# Recognizing an Acidic, Glycine-Rich Loop on a HIT Domain-Containing Protein

A loop made of carboxylates and glycines poses an awkward problem for a binder. Carboxylates are costly to remove from water, and glycines offer no side chain to grip. The target here, a HIT domain-containing protein from Burkholderiales, presents such a loop to an antibody Fv. All structures are computed, and each verdict on binding comes from a prediction about the interface, not from a measurement.

Target sequence: MHMHIVPRYYVQSTEDHEFLRADGEGGVDYAPLIVNASPFTSPEAAADAVQDHCGGQGVVFRCYELEGS

Starting Fv: VH: QVQLVQSGAEVKKPGASVKVSCKASGYTFTDSKIHWVRQAPGQGLEWMGRINPKNGETKYAPRLQDRVTMTRDTSTSTVYMELSSLRSEDTAVYYCARNDLDTGMAYWGQGTTVTVSS VL: DVVMTQSPLSLPVTLGQPASISCKSSQSVVGDFGITELHWFQQRPGQSPRRLIYKVSNRDSGVPDRFSGSGSGTDFTLKISRVEAEDVGVYYCMQSAHWPLTFGQGTRLEIK

This is the structural model for those sequences.
């Protein structure tokens, strides 16, 4: 397996400061810590989630992570 | 170990209600959503809805939403499914299932047979 | 609702031979985080359903490696490389990407 660095996108609500995470049923849940949050693989999906789940009141963090671990 | 133990079989007349319990053990009760799935005799599986035990939030299948109510009691680690205005087509085995965080319905109860007959 | 269509609905198989079950979704089953939420369940006669495969291809703990899942888009497959007597039962695919959650009709696997 070849390891490479890829961008990952995390969303935090600016209202309650919680991060979006997958809920195991195709939707969204919330976590207080980024380590328990779920990444989006595209900035467009993350931006959509700010509108859909934060009412426009959120921020997107771009992080770089190893893939193939 | 994770266990979901359901209440015993029920026989009901049309128009009555039934309330099935599902007692959870072996994990932190409020960490996982509980789904209800039913299976009519000789038929496939039908998702009825789920409850988040942390806050009591529910989602119900549209076909059942006017007749189904899910509740929980955090002091006994138990969820309840109540189905009202019973019909003969509600005869089924009713299962509760624990939603793992990212993987869904990993652990299933033993099932509760509900028979609706006049 | 997302319709999950399985084929075949009845699958007689000779012991030791491979088996393959198709599941097609009426739309993408990719959730908000890009996760394909397609799962497989086995129900042996008289038992509760048991999850075999989650997220297309991940075997649950204790599931033999003769079971494998694959697919992408709207087309998914469960394969059993060598059918054993204990594999008799009904197999269901299920999507958890869209509300309400929906199951396929089931595929009854029998030994002929």
């Amino acid at each position: 397996m070849h390891m490479h660095i890829v961008p990952r996108y995390y969303v935090q609500s600016t209202e309650d400061h919680e991060f979006l995470r997958a809920d195991g049923e195709g939707g969204v849940d919330y976590a207080p810590l980024i380590v328990n949050a779920s990444p989006f693989t595209s900035p467009e999906a993350a931006a959509d989630a700010v509108q859909d789940h934060c009412g426009g009141q959120g921020v997107v963090f771009r992080c770089y992570e190893l893939e193939g671990s | 170990q994770v266990q979901l133990v359901q209440s015993g079989a029920e026989v009901k007349k049309p128009g009555a209600s039934v309330k099935v319990s599902c007692k959870a053990s072996g994990y932190t009760f409020t960490d996982s959503k509980i789904h209800w799935v039913r299976q009519a005799p000789g038929q496939g599986l039908e998702w009825m809805g789920r409850i988040n035990p942390k806050n009591g939030e529910t989602k119900y299948a549209p076909r059942l939403q006017d007749r189904v109510t899910m509740t929980r009691d955090t002091s006994t680690s138990t969820v309840y499914m109540e189905l009202s205005s019973l019909r003969s087509e509600d005869t089924a085995v009713y299962y509760c299932a624990r939603n793992d965080l990212d993987t869904g319905m990993a652990y299933w109860g033993q099932g509760t047979t509900v028979t609706v007959s006049s | 609702d997302v319709v999950m269509t399985q084929s075949p609905l009845s699958l007689p198989v000779t012991l030791g031979q491979p088996a393959s079950i198709s599941c097609k979704s009426s739309q993408s089953v990719v959730g908000d985080f890009g996760i394909t939420e397609l799962h497989w369940f086995q129900q042996r006669p008289g038992q509760s359903p048991r999850r075999l495969i989650y997220k297309v291809s991940n075997r649950d703990s204790g599931v033999p490696d003769r079971f494998s899942g694959s697919g992408s888009g709207t087309d998914f497959t469960l394969k059993i490389s060598r059918v054993e007597a204990e594999d008799v039962g009904v197999y269901y695919c299920m999507q958890s990407a869209h509300w309400p959650l929906t199951f396929g009709q089931g595929t009854r696997l029998e030994i002929k």

Residues are numbered sequentially along each chain. The target loop runs D23, G24, E25, G26, G27. At the start, heavy-chain K33 and R50 form salt bridges with it, light-chain D32 and S96 hydrogen-bond to its backbone, and light-chain F33 rests on a neighbouring patch. Each design is compared with the template, the best design so far.

## 1. Light-chain D32->E

With light-chain D32->E, the Fv is predicted to bind better. Both residues make a backbone hydrogen bond with target G26 and lie against V28, but the longer glutamate also reaches target H53 and hydrogen-bonds to it. That gain plausibly outweighs its approach to the like charge of target D52. This design becomes the template.

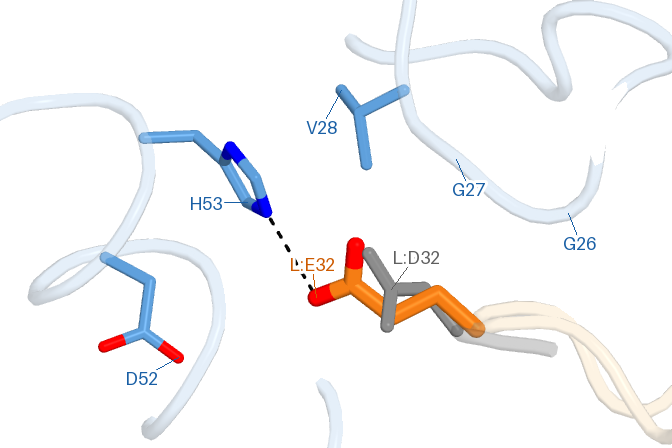
Light-chain D32->E beside target G26, G27, V28, D52 and H53, with the old side chain gray, the new one orange and target residues blue. Throughout, dashed lines are the polar contacts of just the one model drawn; some don't hold up in repeat predictions, and the text doesn't count them.

## 2. Light-chain S96->V and A97->V

The light-chain pair S96->V and A97->V is predicted to be tolerated. Position 96 trades its backbone hydrogen bond with target G26 for contact with E25, perhaps an even exchange, while position 97 stays at the fringe. The template is unchanged.

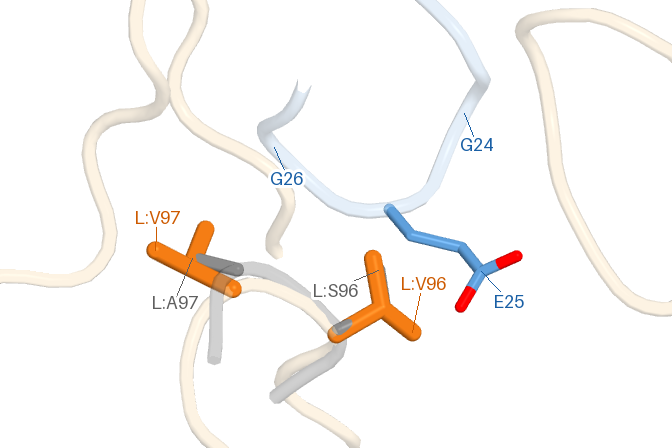
Light-chain S96->V and A97->V with target G24, E25 and G26.

## 3. Heavy-chain G104->I and light-chain G34->D

Combining heavy-chain G104->I with light-chain G34->D is predicted to be advantageous. Neither glycine has a steady target contact, nor does the new aspartate, and the isoleucine only grazes target G24 and E25.

Elsewhere, light-chain E32 settles against target G26 and G27 and is no longer near D52, light-chain E37 meets target G24, and heavy-chain K33 loses its salt bridge to target E25. The benefit may therefore be indirect and cannot be assigned to either mutation. Both are carried forward.

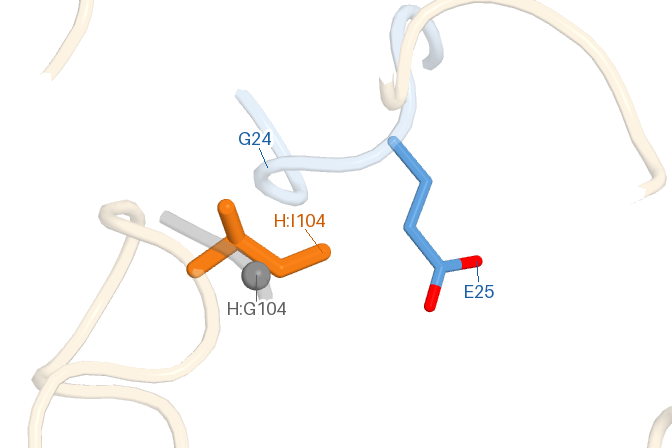
Heavy-chain G104->I near target G24 and E25.

## 4. Heavy-chain K33->R and light-chain E32->A

The design bearing heavy-chain K33->R and light-chain E32->A is predicted to bind better. Where lysine only skims target D23 and E25, arginine lies against them and forms salt bridges with D23, E25 and D29. Its broad guanidinium group is well shaped for clustered carboxylates. Heavy-chain H35 and R50 also close on target E25, and heavy-chain L101 gains a backbone hydrogen bond to target R21.

The alanine gives up target V28 and H53 but retains the G26 backbone bond and contact with G27. Arginine is a tempting explanation, although its effect is not isolated. Both mutations enter the template.

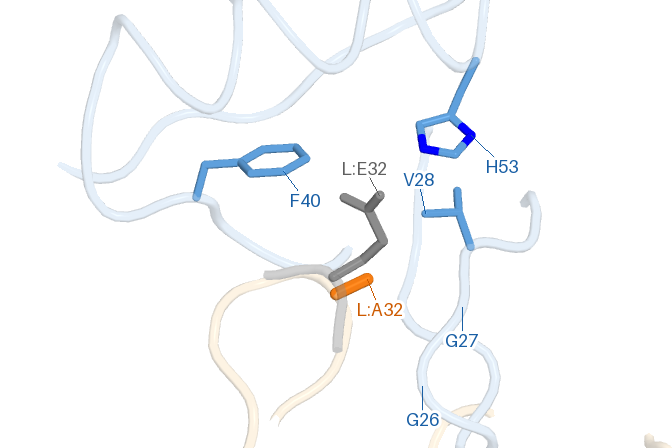
Light-chain E32->A with target G26, G27, V28, F40 and H53.

## 5. Heavy-chain R50->H

Heavy-chain R50->H leaves predicted binding about the same. A hydrogen bond to target E25 replaces the salt bridge and close packing, and heavy-chain N99 adds its own hydrogen bond to that carboxylate. Neutral donors can apparently compensate here. The template keeps arginine.

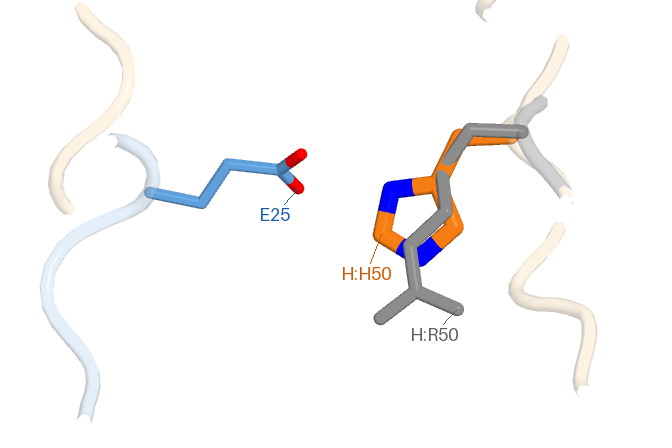
Heavy-chain R50->H beside target E25.

## 6. Heavy-chain R33->K and light-chain N58->D

Together, heavy-chain R33->K and light-chain N58->D are predicted to be tolerated. Lysine preserves the salt bridge to target E25 but not those to D23 and D29, and light-chain position 58 makes no lasting contact in either form. The contacts do not explain why these losses cost so little. Neither mutation is kept.

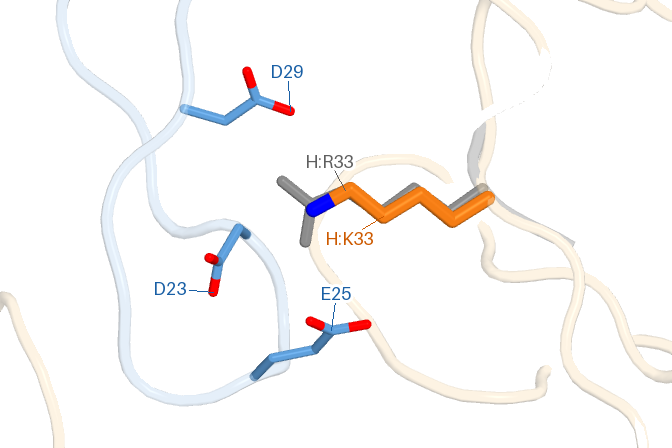
Heavy-chain R33->K with target D23, E25 and D29.

## 7. Heavy-chain R33->Y and L101->E

With heavy-chain R33->Y and L101->E, the Fv is predicted to bind far worse. Tyrosine still leans on target E25 but cannot form salt bridges. Glutamate at 101 loses the backbone hydrogen bond to target R21 and only brushes R21 and N36. The pair removes a positive charge and adds a negative one near an acidic loop, a likely source of the penalty. The template stands.

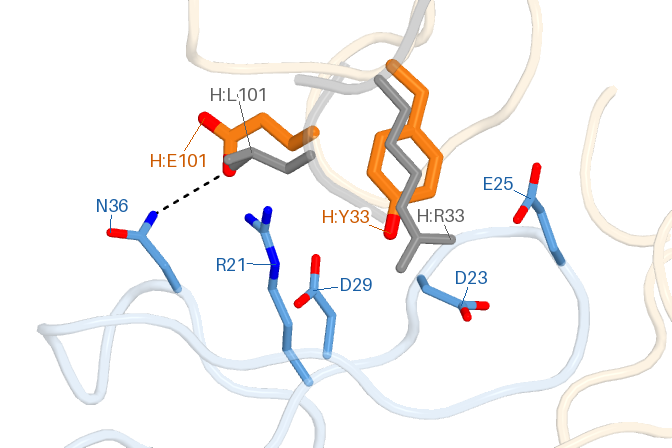
Heavy-chain R33->Y and L101->E with target R21, D23, E25, D29 and N36.

## 8. Heavy-chain R33->K and light-chain E37->Y

Pairing heavy-chain R33->K with light-chain E37->Y is predicted to be damaging. Tyrosine keeps the contact with target G24 and extends to G26, but lysine now forms no steady salt bridge, and heavy-chain L101 loses its bond to target R21. Since lysine is tolerated in design 6, the bulky ring may be shifting how the loop sits. Both mutations are dropped.

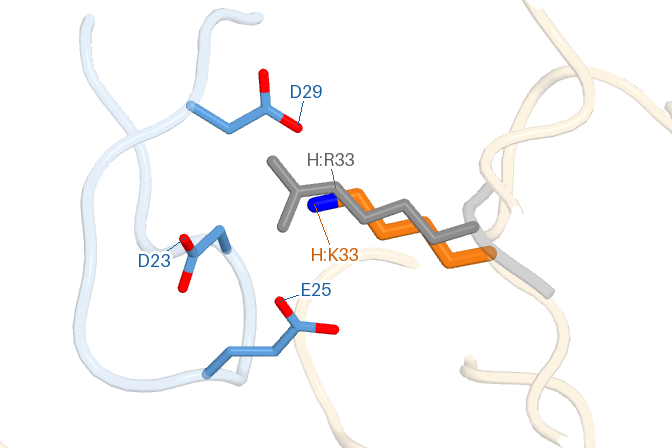
Heavy-chain R33->K near target D23, E25 and D29.

## 9. Heavy-chain D31->T and light-chain G31->P

Heavy-chain D31->T with light-chain G31->P is predicted to be severely damaging. Direct contacts explain little: threonine loses a glancing contact with target R21, and proline, like glycine, hardly meets G26. Elsewhere, heavy-chain R33, H35 and L101 lose contacts with target D23, E25 and R21, respectively. Proline may restrict a backbone that needs glycine's freedom, but the two effects cannot be separated. The template is retained.

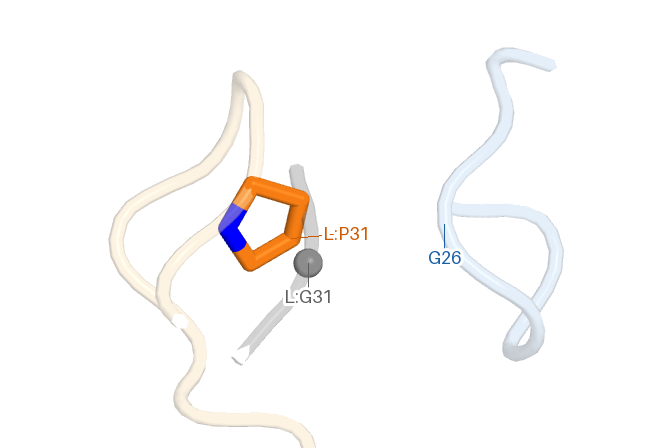
Light-chain G31->P beside target G26.

## 10. Light-chain S96->D

The single mutation light-chain S96->D gives a design predicted to bind much worse. The backbone bond with target G26 survives, while the side-chain hydrogen bond moves from the backbone of G24 to that of E25. Heavy-chain R33 also loses its close fit against target D23 and E25. Because neutral valine is tolerated in design 2, the probable cause is a carboxylate pressed against E25. Serine stays.

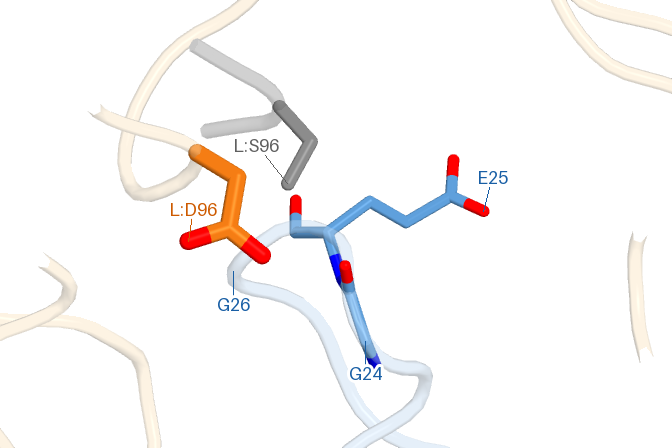
Light-chain S96->D with target G24, E25 and G26.

## 11. Heavy-chain K54->N

Heavy-chain K54->N is predicted to be neutral. Lysine has only a marginal contact with target E18, and asparagine has no steady one, which suggests a peripheral position. The bond from heavy-chain L101 to target R21 also disappears without evident cost. The template remains as it is.

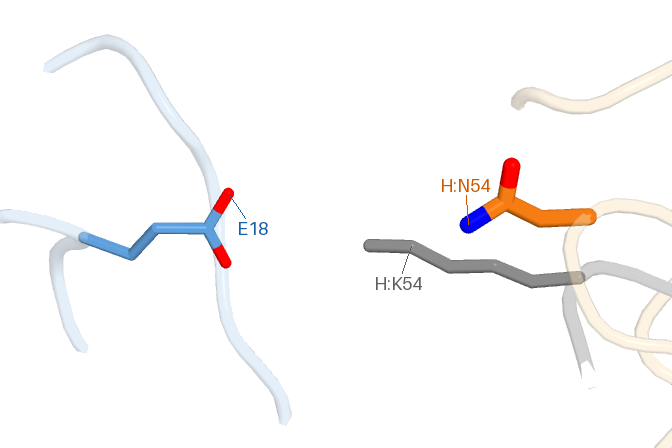
Heavy-chain K54->N near target E18.

## 12. Heavy-chain D102->G and light-chain F33->Y

A design with heavy-chain D102->G and light-chain F33->Y is predicted to bind worse. Glycine exchanges contact with target A22 for a backbone hydrogen bond with G24. Tyrosine covers the same patch as phenylalanine, adds target V28 and hydrogen-bonds to the backbones of L20 and S38.

These gains do not account for the outcome. Burying a hydroxyl or loosening the heavy-chain loop could cost more than the new bonds return. Neither mutation is adopted.

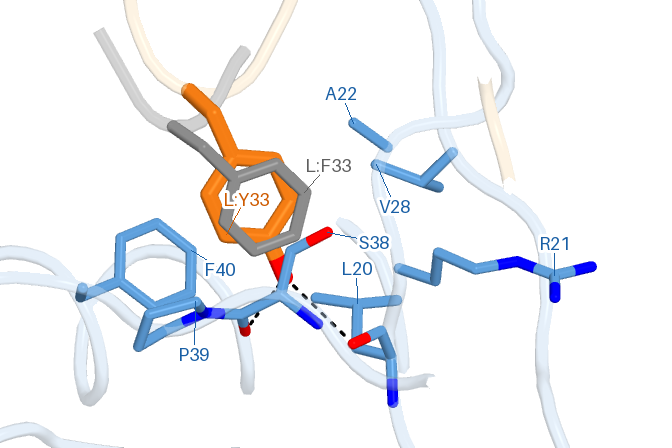
Light-chain F33->Y among target L20, R21, A22, V28, S38, P39 and F40.

## 13. Heavy-chain N99->L and I104->V

The heavy-chain mutations N99->L and I104->V are jointly predicted to be damaging. The original residues sit at the edge of target D23, G24 and E25, and their replacements lose even that tenuous contact. Heavy-chain H35, L101 and D102 shed contacts too, so positions 99 and 104 may help to place their neighbours. The template is unaltered.

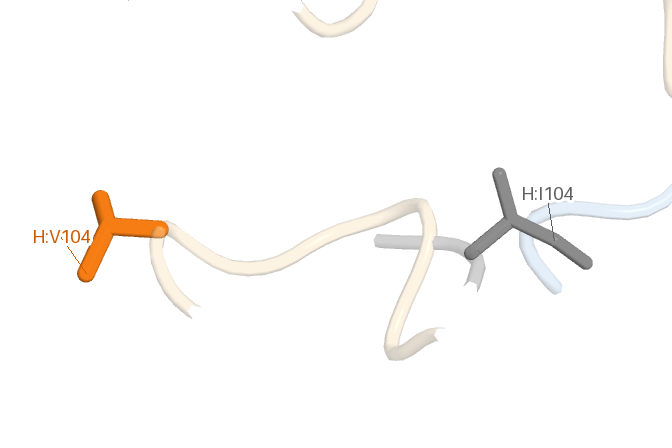
Heavy-chain I104->V, with the old binder laid onto the new pose and no target residue close enough to draw.

## 14. Heavy-chain R33->K and light-chain A32->D

When heavy-chain R33->K accompanies light-chain A32->D, the Fv is predicted to bind far worse. Lysine bridges only to target E25, against which heavy-chain H35 and R50 no longer fit closely. Aspartate keeps alanine's contacts with target G26 and G27 and adds V28. Extra negative charge may be harder to accommodate with the acidic loop less fully engaged, though neither mutation is isolated. Both are set aside.

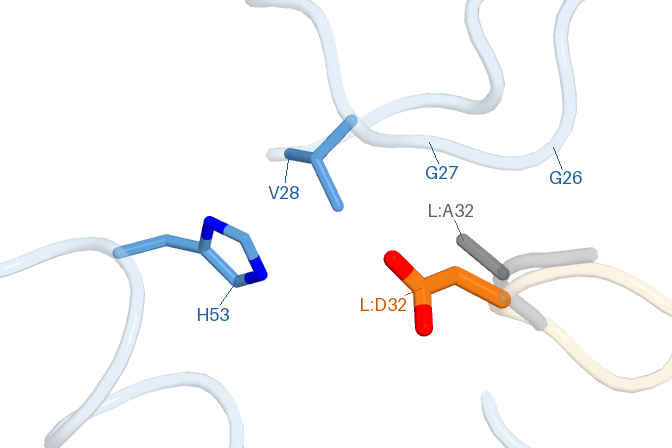
Light-chain A32->D with target G26, G27, V28 and H53.

## 15. Heavy-chain R33->Q and light-chain F33->Y

Heavy-chain R33->Q plus light-chain F33->Y is predicted to be strongly damaging. Uncharged glutamine forfeits the salt bridges and scarcely reaches target E25 and D29. Tyrosine keeps most of the ring contacts and hydrogen-bonds to the backbones of target L20, R21 and S38. Lost charge pairing is a plausible cause, but tyrosine may share the blame. The template holds.

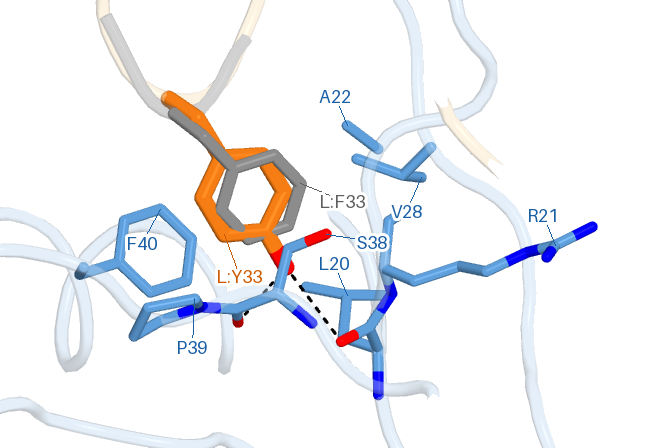
Light-chain F33->Y with target L20, R21, A22, V28, S38, P39 and F40.

## The resulting Fv and what the site favors

Design 4 is the best overall and is predicted to bind far better than the start. It differs by heavy-chain K33->R and G104->I and light-chain D32->A and G34->D.

Final Fv: VH: QVQLVQSGAEVKKPGASVKVSCKASGYTFTDSRIHWVRQAPGQGLEWMGRINPKNGETKYAPRLQDRVTMTRDTSTSTVYMELSSLRSEDTAVYYCARNDLDTIMAYWGQGTTVTVSS VL: DVVMTQSPLSLPVTLGQPASISCKSSQSVVGAFDITELHWFQQRPGQSPRRLIYKVSNRDSGVPDRFSGSGSGTDFTLKISRVEAEDVGVYYCMQSAHWPLTFGQGTRLEIK

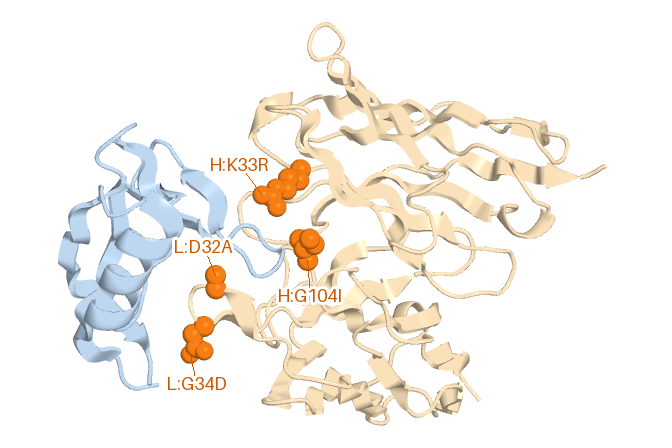
The final complex, with the target pale blue, the binder pale orange and side chains that differ from the start as orange spheres.

The predictions favor positive charge and hydrogen-bond donors around target D23, E25 and D29. Arginine at heavy-chain 33 engages this cluster most fully, with lysine an adequate substitute in only one pairing. Heavy-chain H35 and R50 support it at E25, and histidine also serves at 50.

Along the target's glycines, the favored contacts are backbone hydrogen bonds from small, uncharged light-chain A32 and S96, with light-chain E37 against G24. Light-chain F33 supplies an aromatic ring for target L20 to A22 and S38 to F40, while heavy-chain L101 and D102 meet R21 and A22.

The clearest thing to avoid is aspartate at light-chain 96. On the evidence of paired mutations, the predictions also disfavor a neutral residue at heavy-chain 33, proline at light-chain 31, aspartate at light-chain 32, tyrosine at light-chain 33 or 37, and the tested replacements of heavy-chain N99, L101, D102 and I104.